The target is preprotein translocase subunit SecB from Clostridium.

Target sequence: MENVQAGTDKCKLKLHKIYVPNISFNRSDNYSEKNSKFQVKVGYETAHSENNSKTKVTIKIEIADKKDDALTINVSLCGIFSMEPNDKENEKFFIKQSLAILFPYLRSLVTNITVQAEIPPIVLPPINFNALIDKQSNNEQS

Starting nanobody, numbered sequentially along the chain: DVQLQASGGGSVQAGGSLRLSCVASQNISDFSGVGWYRQVPGSQRERVALIFLGTPDYAGSVEGRFTISRDNAKNSIYLQMNNLKPEDSAVYYCRATYNGLYWGQGTQVTVSS

A model of the two together, with the target as the first chain:
């Protein structure tokens, strides 16, 4: 996926590369798909290049059996983005748009993993990216 | 492989406090998740607390009483357990998520009435 653009008149967002650095799936013998309820944890990370011209945005997810670890799924999905103008005033907008671009790929990947593992398909629910960014920004200072 | 070593368990009277520690063999800033689980003999292991990319989450039974934290400089993950109850008695395990799931050895917590 290359050269995807989103933005306002003053901000241009470009996706240069998308890739999956890590997938893990763990299923124990005591897993019961009939009685399973899942808890979904989502978060993100950013890493800036030397001259701050590009940013790697990684969305990460853990899906786990609500009660214990009878089933766990962990997925990381990376996008390499740039935005013009590139300044801190636009950081939240940049992260929000980057996550919105990545999330459909993550949703598809999770569903495909569950189908291939022969468990009932899991479709990720919509996520409030504003709320996620606000929560993580407050916690990252810890 | 990631190695985790948990400590800080012991015996305490109900209402008391304990602090569990877990030291990792690698830089914990690279982990997407760090957490504490507990197990009573004959039962399945249950989640107590988890930090996923900086966001903590707690089991309902311990919320308000337990606090999970991490210290990246010391490669350490902590569980502060306050107002302990007899039902908190269990073997406690730390867990890390990196390129897979990694478990520490258990540390026993015993809470007397």
């Amino acid at each position: 996926m290359e050269n995807v653009q989103a933005g306002t008149d003053k901000c241009k967002l470009k996706l240069h590369k998308i890739y999956v650095p890590n997938i893990s799936f763990n299923r124990s013998d005591n897993y019961s798909e009939k009685n399973s309820k899942f808890q979904v944890k989502v978060g993100y990370e950013t890493a800036h290049s030397e001259n701050n011209s590009k940013t790697k945005v990684t969305i990460k997810i853990e899906i786990a059996d609500k009660k214990d670890d009878a089933l766990t799924i962990n997925v990381s999905l990376c996008g390499i983005f740039s935005m013009e103008p590139n300044d801190k005033e636009n950081e939240k907008f940049f992260i929000k748009q980057s996550l919105a671009i990545l999330f459909p790929y993550l949703r598809s990947l999770v569903t495909n993993i569950t189908v291939q593992a022969e468990i009932p398909p899991i479709v990720l629910p919509p996520i409030n990216f504003n709320a996620l960014i606000d929560k993580q920004s407050n916690n990252e200072q810890s | 492989d990631v190695q985790l070593q948990a400590s800080g368990g012991g015996s305490v009277q109900a209402g008391g406090s304990l602090r569990l520690s877990c030291v990792a063999s690698q830089n914990i800033s690279d982990f997407s998740g760090v957490g504490w689980y507990r197990q009573v003999p004959g039962s399945q292991r249950e989640r107590v607390a988890l930090i996923f990319l900086g966001t903590p989450d707690y089991a309902g039974s311990v919320e308000g009483r337990f606090t999970i934290s991490r210290d990246n400089a010391k490669n350490s993950i902590y569980l502060q357990m306050n107002n302990l109850k007899p039902e908190d008695s269990a073997v406690y395990y730390c867990r890390a998520t990196y390129n897979g799931l990694y478990w520490g050895q258990g540390t026993q917590v015993t809470v007397s009435s």

All structures and binding outcomes are computed predictions, not measurements.

## Mutant 1

With T to Q at position 97 in CDR3, the binder's predicted hold on the target is far weaker than that of the starting design, the initial reference. T97 packs against target N74, whereas the mutant cannot be placed reliably. The longer glutamine may not fit here.

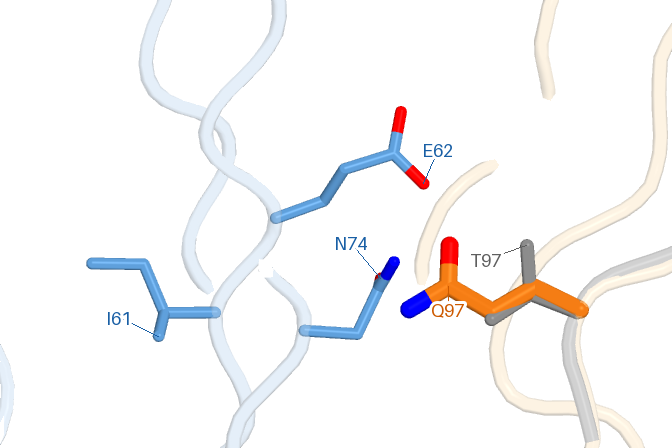
T to Q at position 97, overlaid on the reference pose, with the old side chain gray, the new one orange and target I61, E62 and N74 blue. These views use one predicted model apiece and draw its polar contacts as dashes; the text counts only contacts that most of the models share.

## Mutant 2

A mutant combining S to I at position 32, D to P at position 57 and N to S at position 99 is predicted to bind less tightly than the reference. Originally, S32 in CDR1 rests against target K60, D57 in CDR2 forms a salt bridge with target K41, and N99 grazes target N22. Proline cannot preserve that bridge, but the mutant's placement is uncertain and no substitution can be singled out.

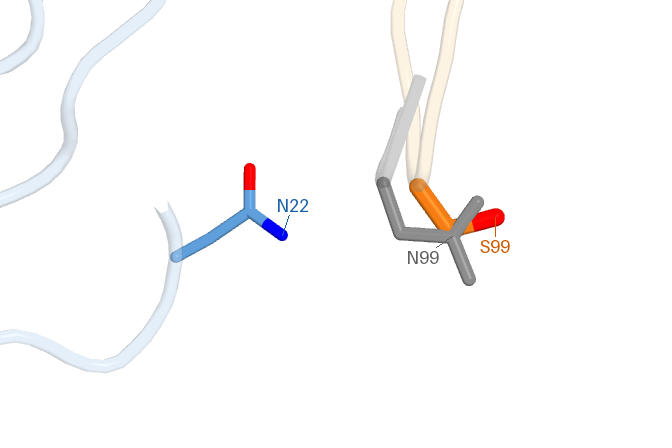
N to S at position 99, overlaid on the reference pose near target N22.

## Mutant 3

The mutant with L to D at position 50, L to G at position 53 and P to Y at position 56 looks like an improvement in the model. In CDR2, the marginal contacts of L50 give way to a salt bridge between D50 and target K41. Glycine surrenders the packing of L53 against target G43, Y44, E45 and K60. Where P56 brushes target N139, Y56 packs against target S137 and shares a backbone hydrogen bond with target K135.

The pose also shifts, with framework Y37 trading its packing on target D69 for a hydrogen bond to target K41. The new charge pair plausibly helps, although individual contributions are unresolved. This mutant becomes the reference.

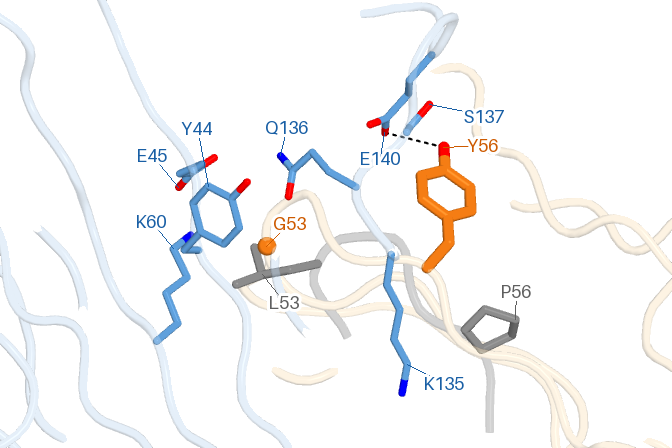
L to G at position 53 and P to Y at position 56, near target Y44, E45, K60, K135 and S137.

## Mutant 4

Taken on its own, T to N at position 97 appears to favor predicted binding. T97 now contacts and hydrogen-bonds to target E62, while N97 bonds to both E62 and N74 of the target. Asparagine is one methylene shorter than glutamine, so its amide may be better placed, although glutamine is tested in an earlier background. N97 is carried forward.

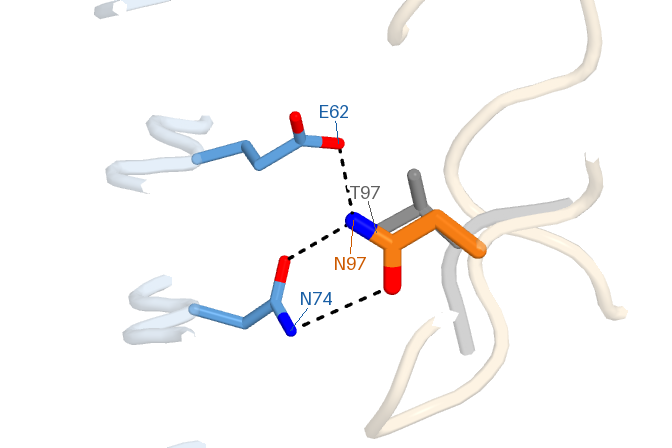
T to N at position 97, beside target E62 and N74.

## Mutant 5

With F to K at position 52, T to M at position 55 and Y to S at position 56, the modeled hold is far weaker. In the reference, F52 lies across target strand residues K41 to G43 and K60 to E62, T55 meets target L132 and K135, and Y56 meets target N139. No dependable pose emerges. Replacing a broad ring with a positive charge between target lysines is one plausible cause.

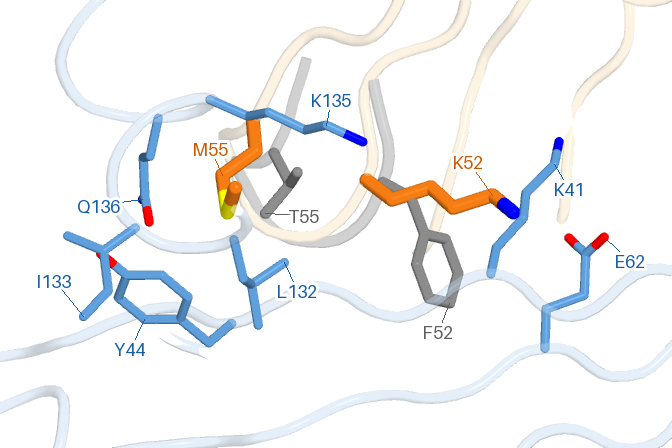
F to K at position 52 and T to M at position 55, overlaid on the reference pose near target K41, E62, L132 and K135.

## Mutant 6

The mutant with G to R at position 54 is expected to bind less tightly than the reference. G54 only skims target Y44, E45 and Q136, whereas R54 packs against target E45 and forms a backbone hydrogen bond with target Y44. These added contacts do not explain the decline.

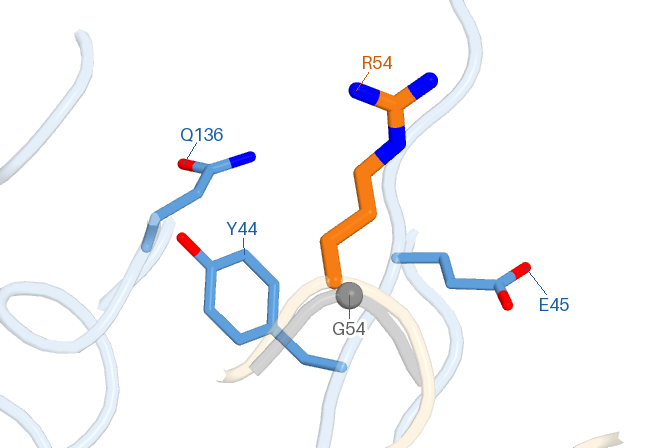
G to R at position 54, near target Y44, E45 and Q136.

## Mutant 7

F to H at position 52 looks like a step backward in predicted binding. Histidine retains contact with target K41, V42, K60 and E62 but loses G43 and I61. The smaller, more polar ring probably covers this strand surface less well.

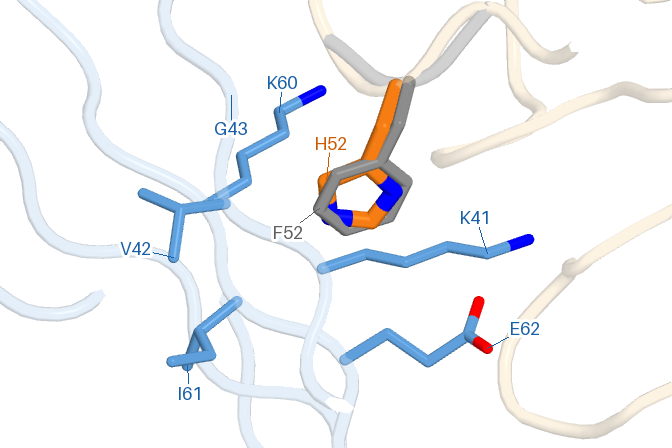
F to H at position 52, against target K41 to G43 and K60 to E62.

## Mutant 8

Taken together, G to Y at position 54, Y to F at position 58 and G to W at position 100 appear to strongly disfavor predicted binding. The original residues make only glancing contacts: G54 with target Y44, E45 and Q136, Y58 with target N139, and G100 with target N26 and N74. The mutant has no reliable placement. Bulky rings in place of glycines may crowd the interface or distort the loops.

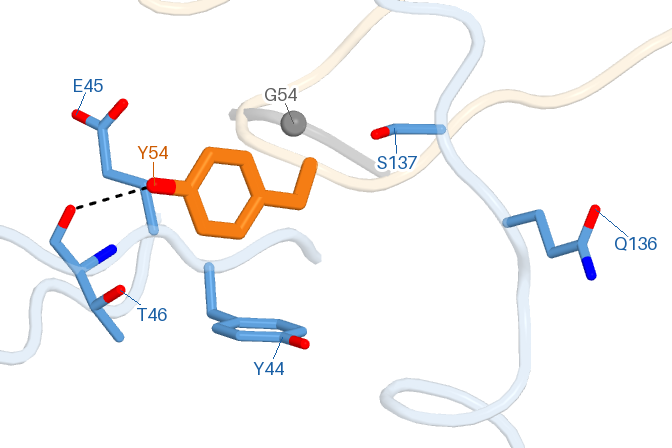
G to Y at position 54, near target Y44, E45 and Q136.

## Mutant 9

With G to R at position 53, the computed hold on the target is far weaker. G53 lightly touches target Y44, E45 and K60, and the mutant's position is unresolved. A long cationic side chain may be poorly tolerated beside that lysine, despite the nearby glutamate.

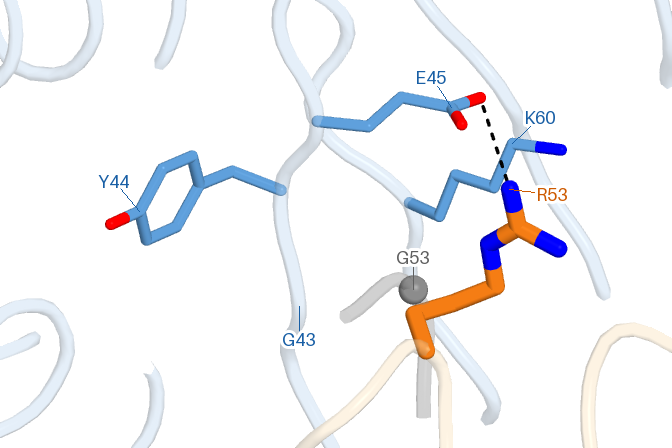
G to R at position 53, near target G43, Y44, E45 and K60.

## Mutant 10

A mutant combining S to L at position 32, T to R at position 55 and D to N at position 57 is predicted to bind far less tightly than the reference. Beforehand, S32 grazes target K60 and N74, T55 packs against target L132 and K135, and D57 forms a salt bridge with that same K135. No trustworthy pose results. Adding a positive charge while removing a negative one near this helical lysine may contribute.

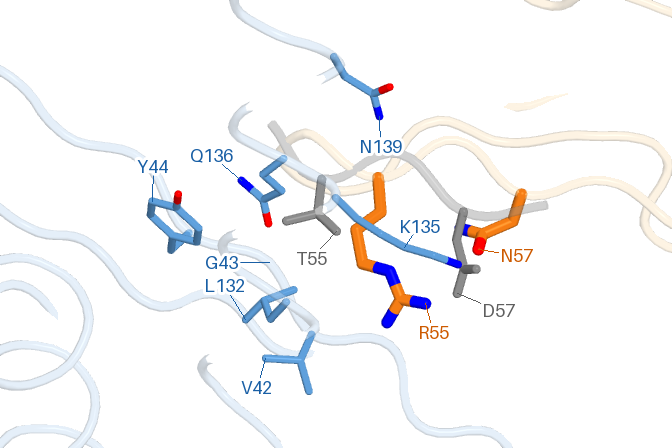
T to R at position 55 and D to N at position 57, near target L132, K135 and Q136.

## Mutant 11

G to L at position 53 looks like an improvement in predicted binding. Restoring the original leucine recovers packing against target G43, Y44, E45 and K60 and adds a backbone hydrogen bond to target Q136. Unlike arginine, leucine presumably fills this space without an electrostatic cost. Elsewhere, binder R95 gains a salt bridge with target D69, while binder T55 and D57 lose some helix packing. This mutant becomes the reference, suggesting that mutant 3 improves despite its glycine.

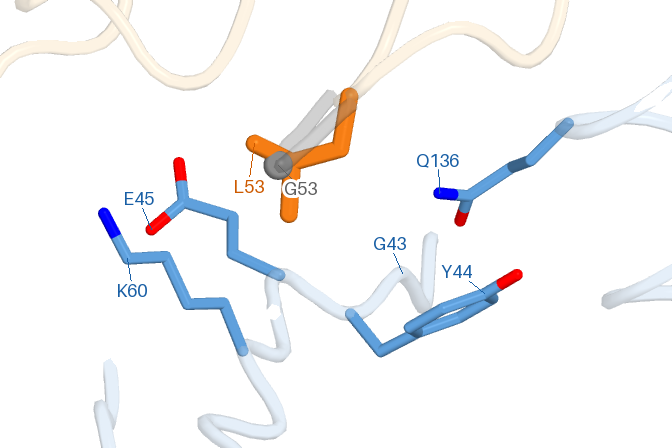
G to L at position 53, among target G43, Y44, E45, K60 and Q136.

## Mutant 12

On its own, L to Q at position 101 appears to strongly disfavor binding in the model. L101 rests against target E62, D69 and T72, but glutamine keeps only the threonine contact, and binder R95 loses its bridge to target D69. Leucine may support that charge pair by partly shielding it from water.

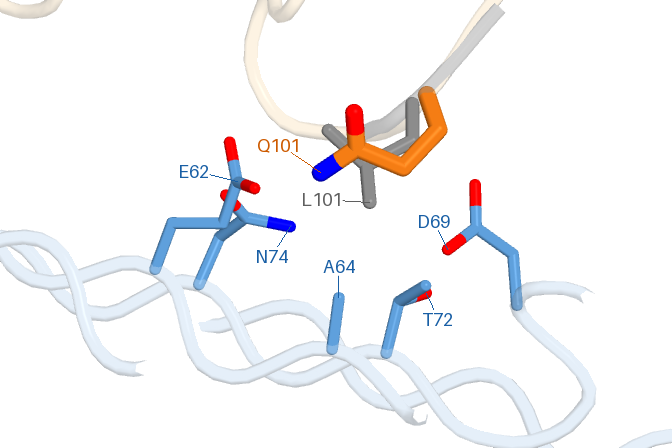
L to Q at position 101, near target E62, D69 and T72.

## Mutant 13

With D to L at position 50, L to A at position 53 and L to Q at position 101, the predicted hold is far weaker. The substitutions remove the charge paired with target K41, shorten the side chain covering target G43 to E45, and replace the leucine beside target D69. The complex cannot be modeled confidently. Since Q101 is very costly alone, the share of the other substitutions is unclear.

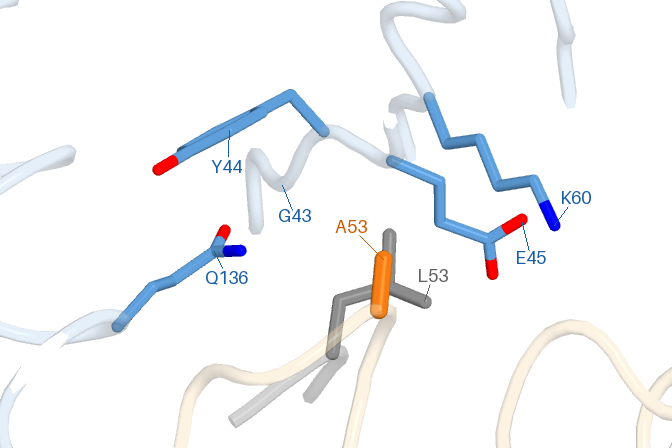
L to A at position 53, near target G43, Y44, E45, K60 and Q136.

## Mutant 14

A mutant with D to Y at position 50, R to N at position 95 and L to R at position 101 is expected to bind far less tightly than the reference. Y50 exchanges the bridge to target K41 for packing and a hydrogen bond with target E62. N95 loses the bridges to target E62 and D69, which R101 takes over in place of leucine's packing. Framework R47 gains contacts with target Q39 and E62, while framework W103 leaves target D69. The new interactions apparently do not compensate for those lost.

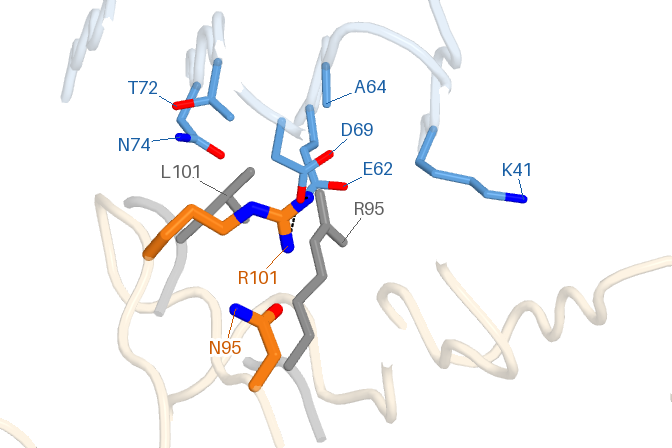
L to R at position 101 and R to N at position 95, near target K41, E62 and D69.

## Mutant 15

R to N at position 95 alone looks like a step backward in computed binding. R95 bridges target E62 and D69, whereas N95 makes no lasting contact. Binder L101 also loses its packing on target D69, although binder Y37 gains a hydrogen bond to target K41. Pairing with the acids seems to outweigh any repulsion between arginine and that lysine.

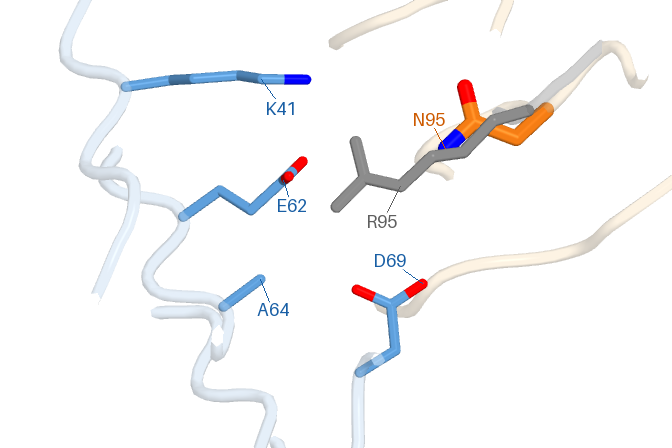
R to N at position 95, near target K41, E62 and D69.

## Final design and predicted preferences

Mutant 11 is the best design overall, differing from the start by L to D at position 50, P to Y at position 56 and T to N at position 97. Its predicted binding is far better than the start's, and its interface is modeled with moderate confidence.

Final sequence: DVQLQASGGGSVQAGGSLRLSCVASQNISDFSGVGWYRQVPGSQRERVADIFLGTYDYAGSVEGRFTISRDNAKNSIYLQMNNLKPEDSAVYYCRANYNGLYWGQGTQVTVSS

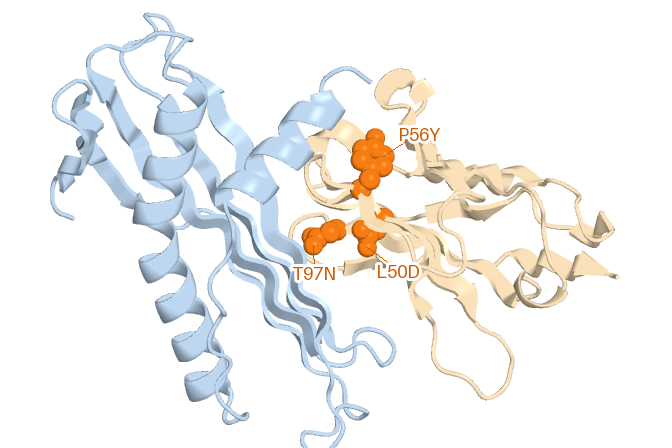
The final complex, with the target pale blue, the binder pale orange and side chains that differ from the start as orange spheres.

In CDR2, the predictions favor a nonpolar aromatic ring at position 52 and leucine at 53, covering the target strands around G43 and K60. An acid at binder position 50, paired with target K41, and tyrosine at 56, against target N139, accompany the improvement, although neither is tested alone. In CDR3, they favor arginine at 95 for target E62 and D69, a short amide at 97 linking target E62 and N74, and leucine at 101 against target E62, D69 and T72. Framework W103 also contacts target D69 but is never varied.

The predictions argue against histidine at binder position 52, arginine at 53 or 54, asparagine at 95, and glutamine at 97 or 101. Overall, they favor well-fitted nonpolar side chains on the target's strands, bordered by complementary charges and a polar group of the appropriate length.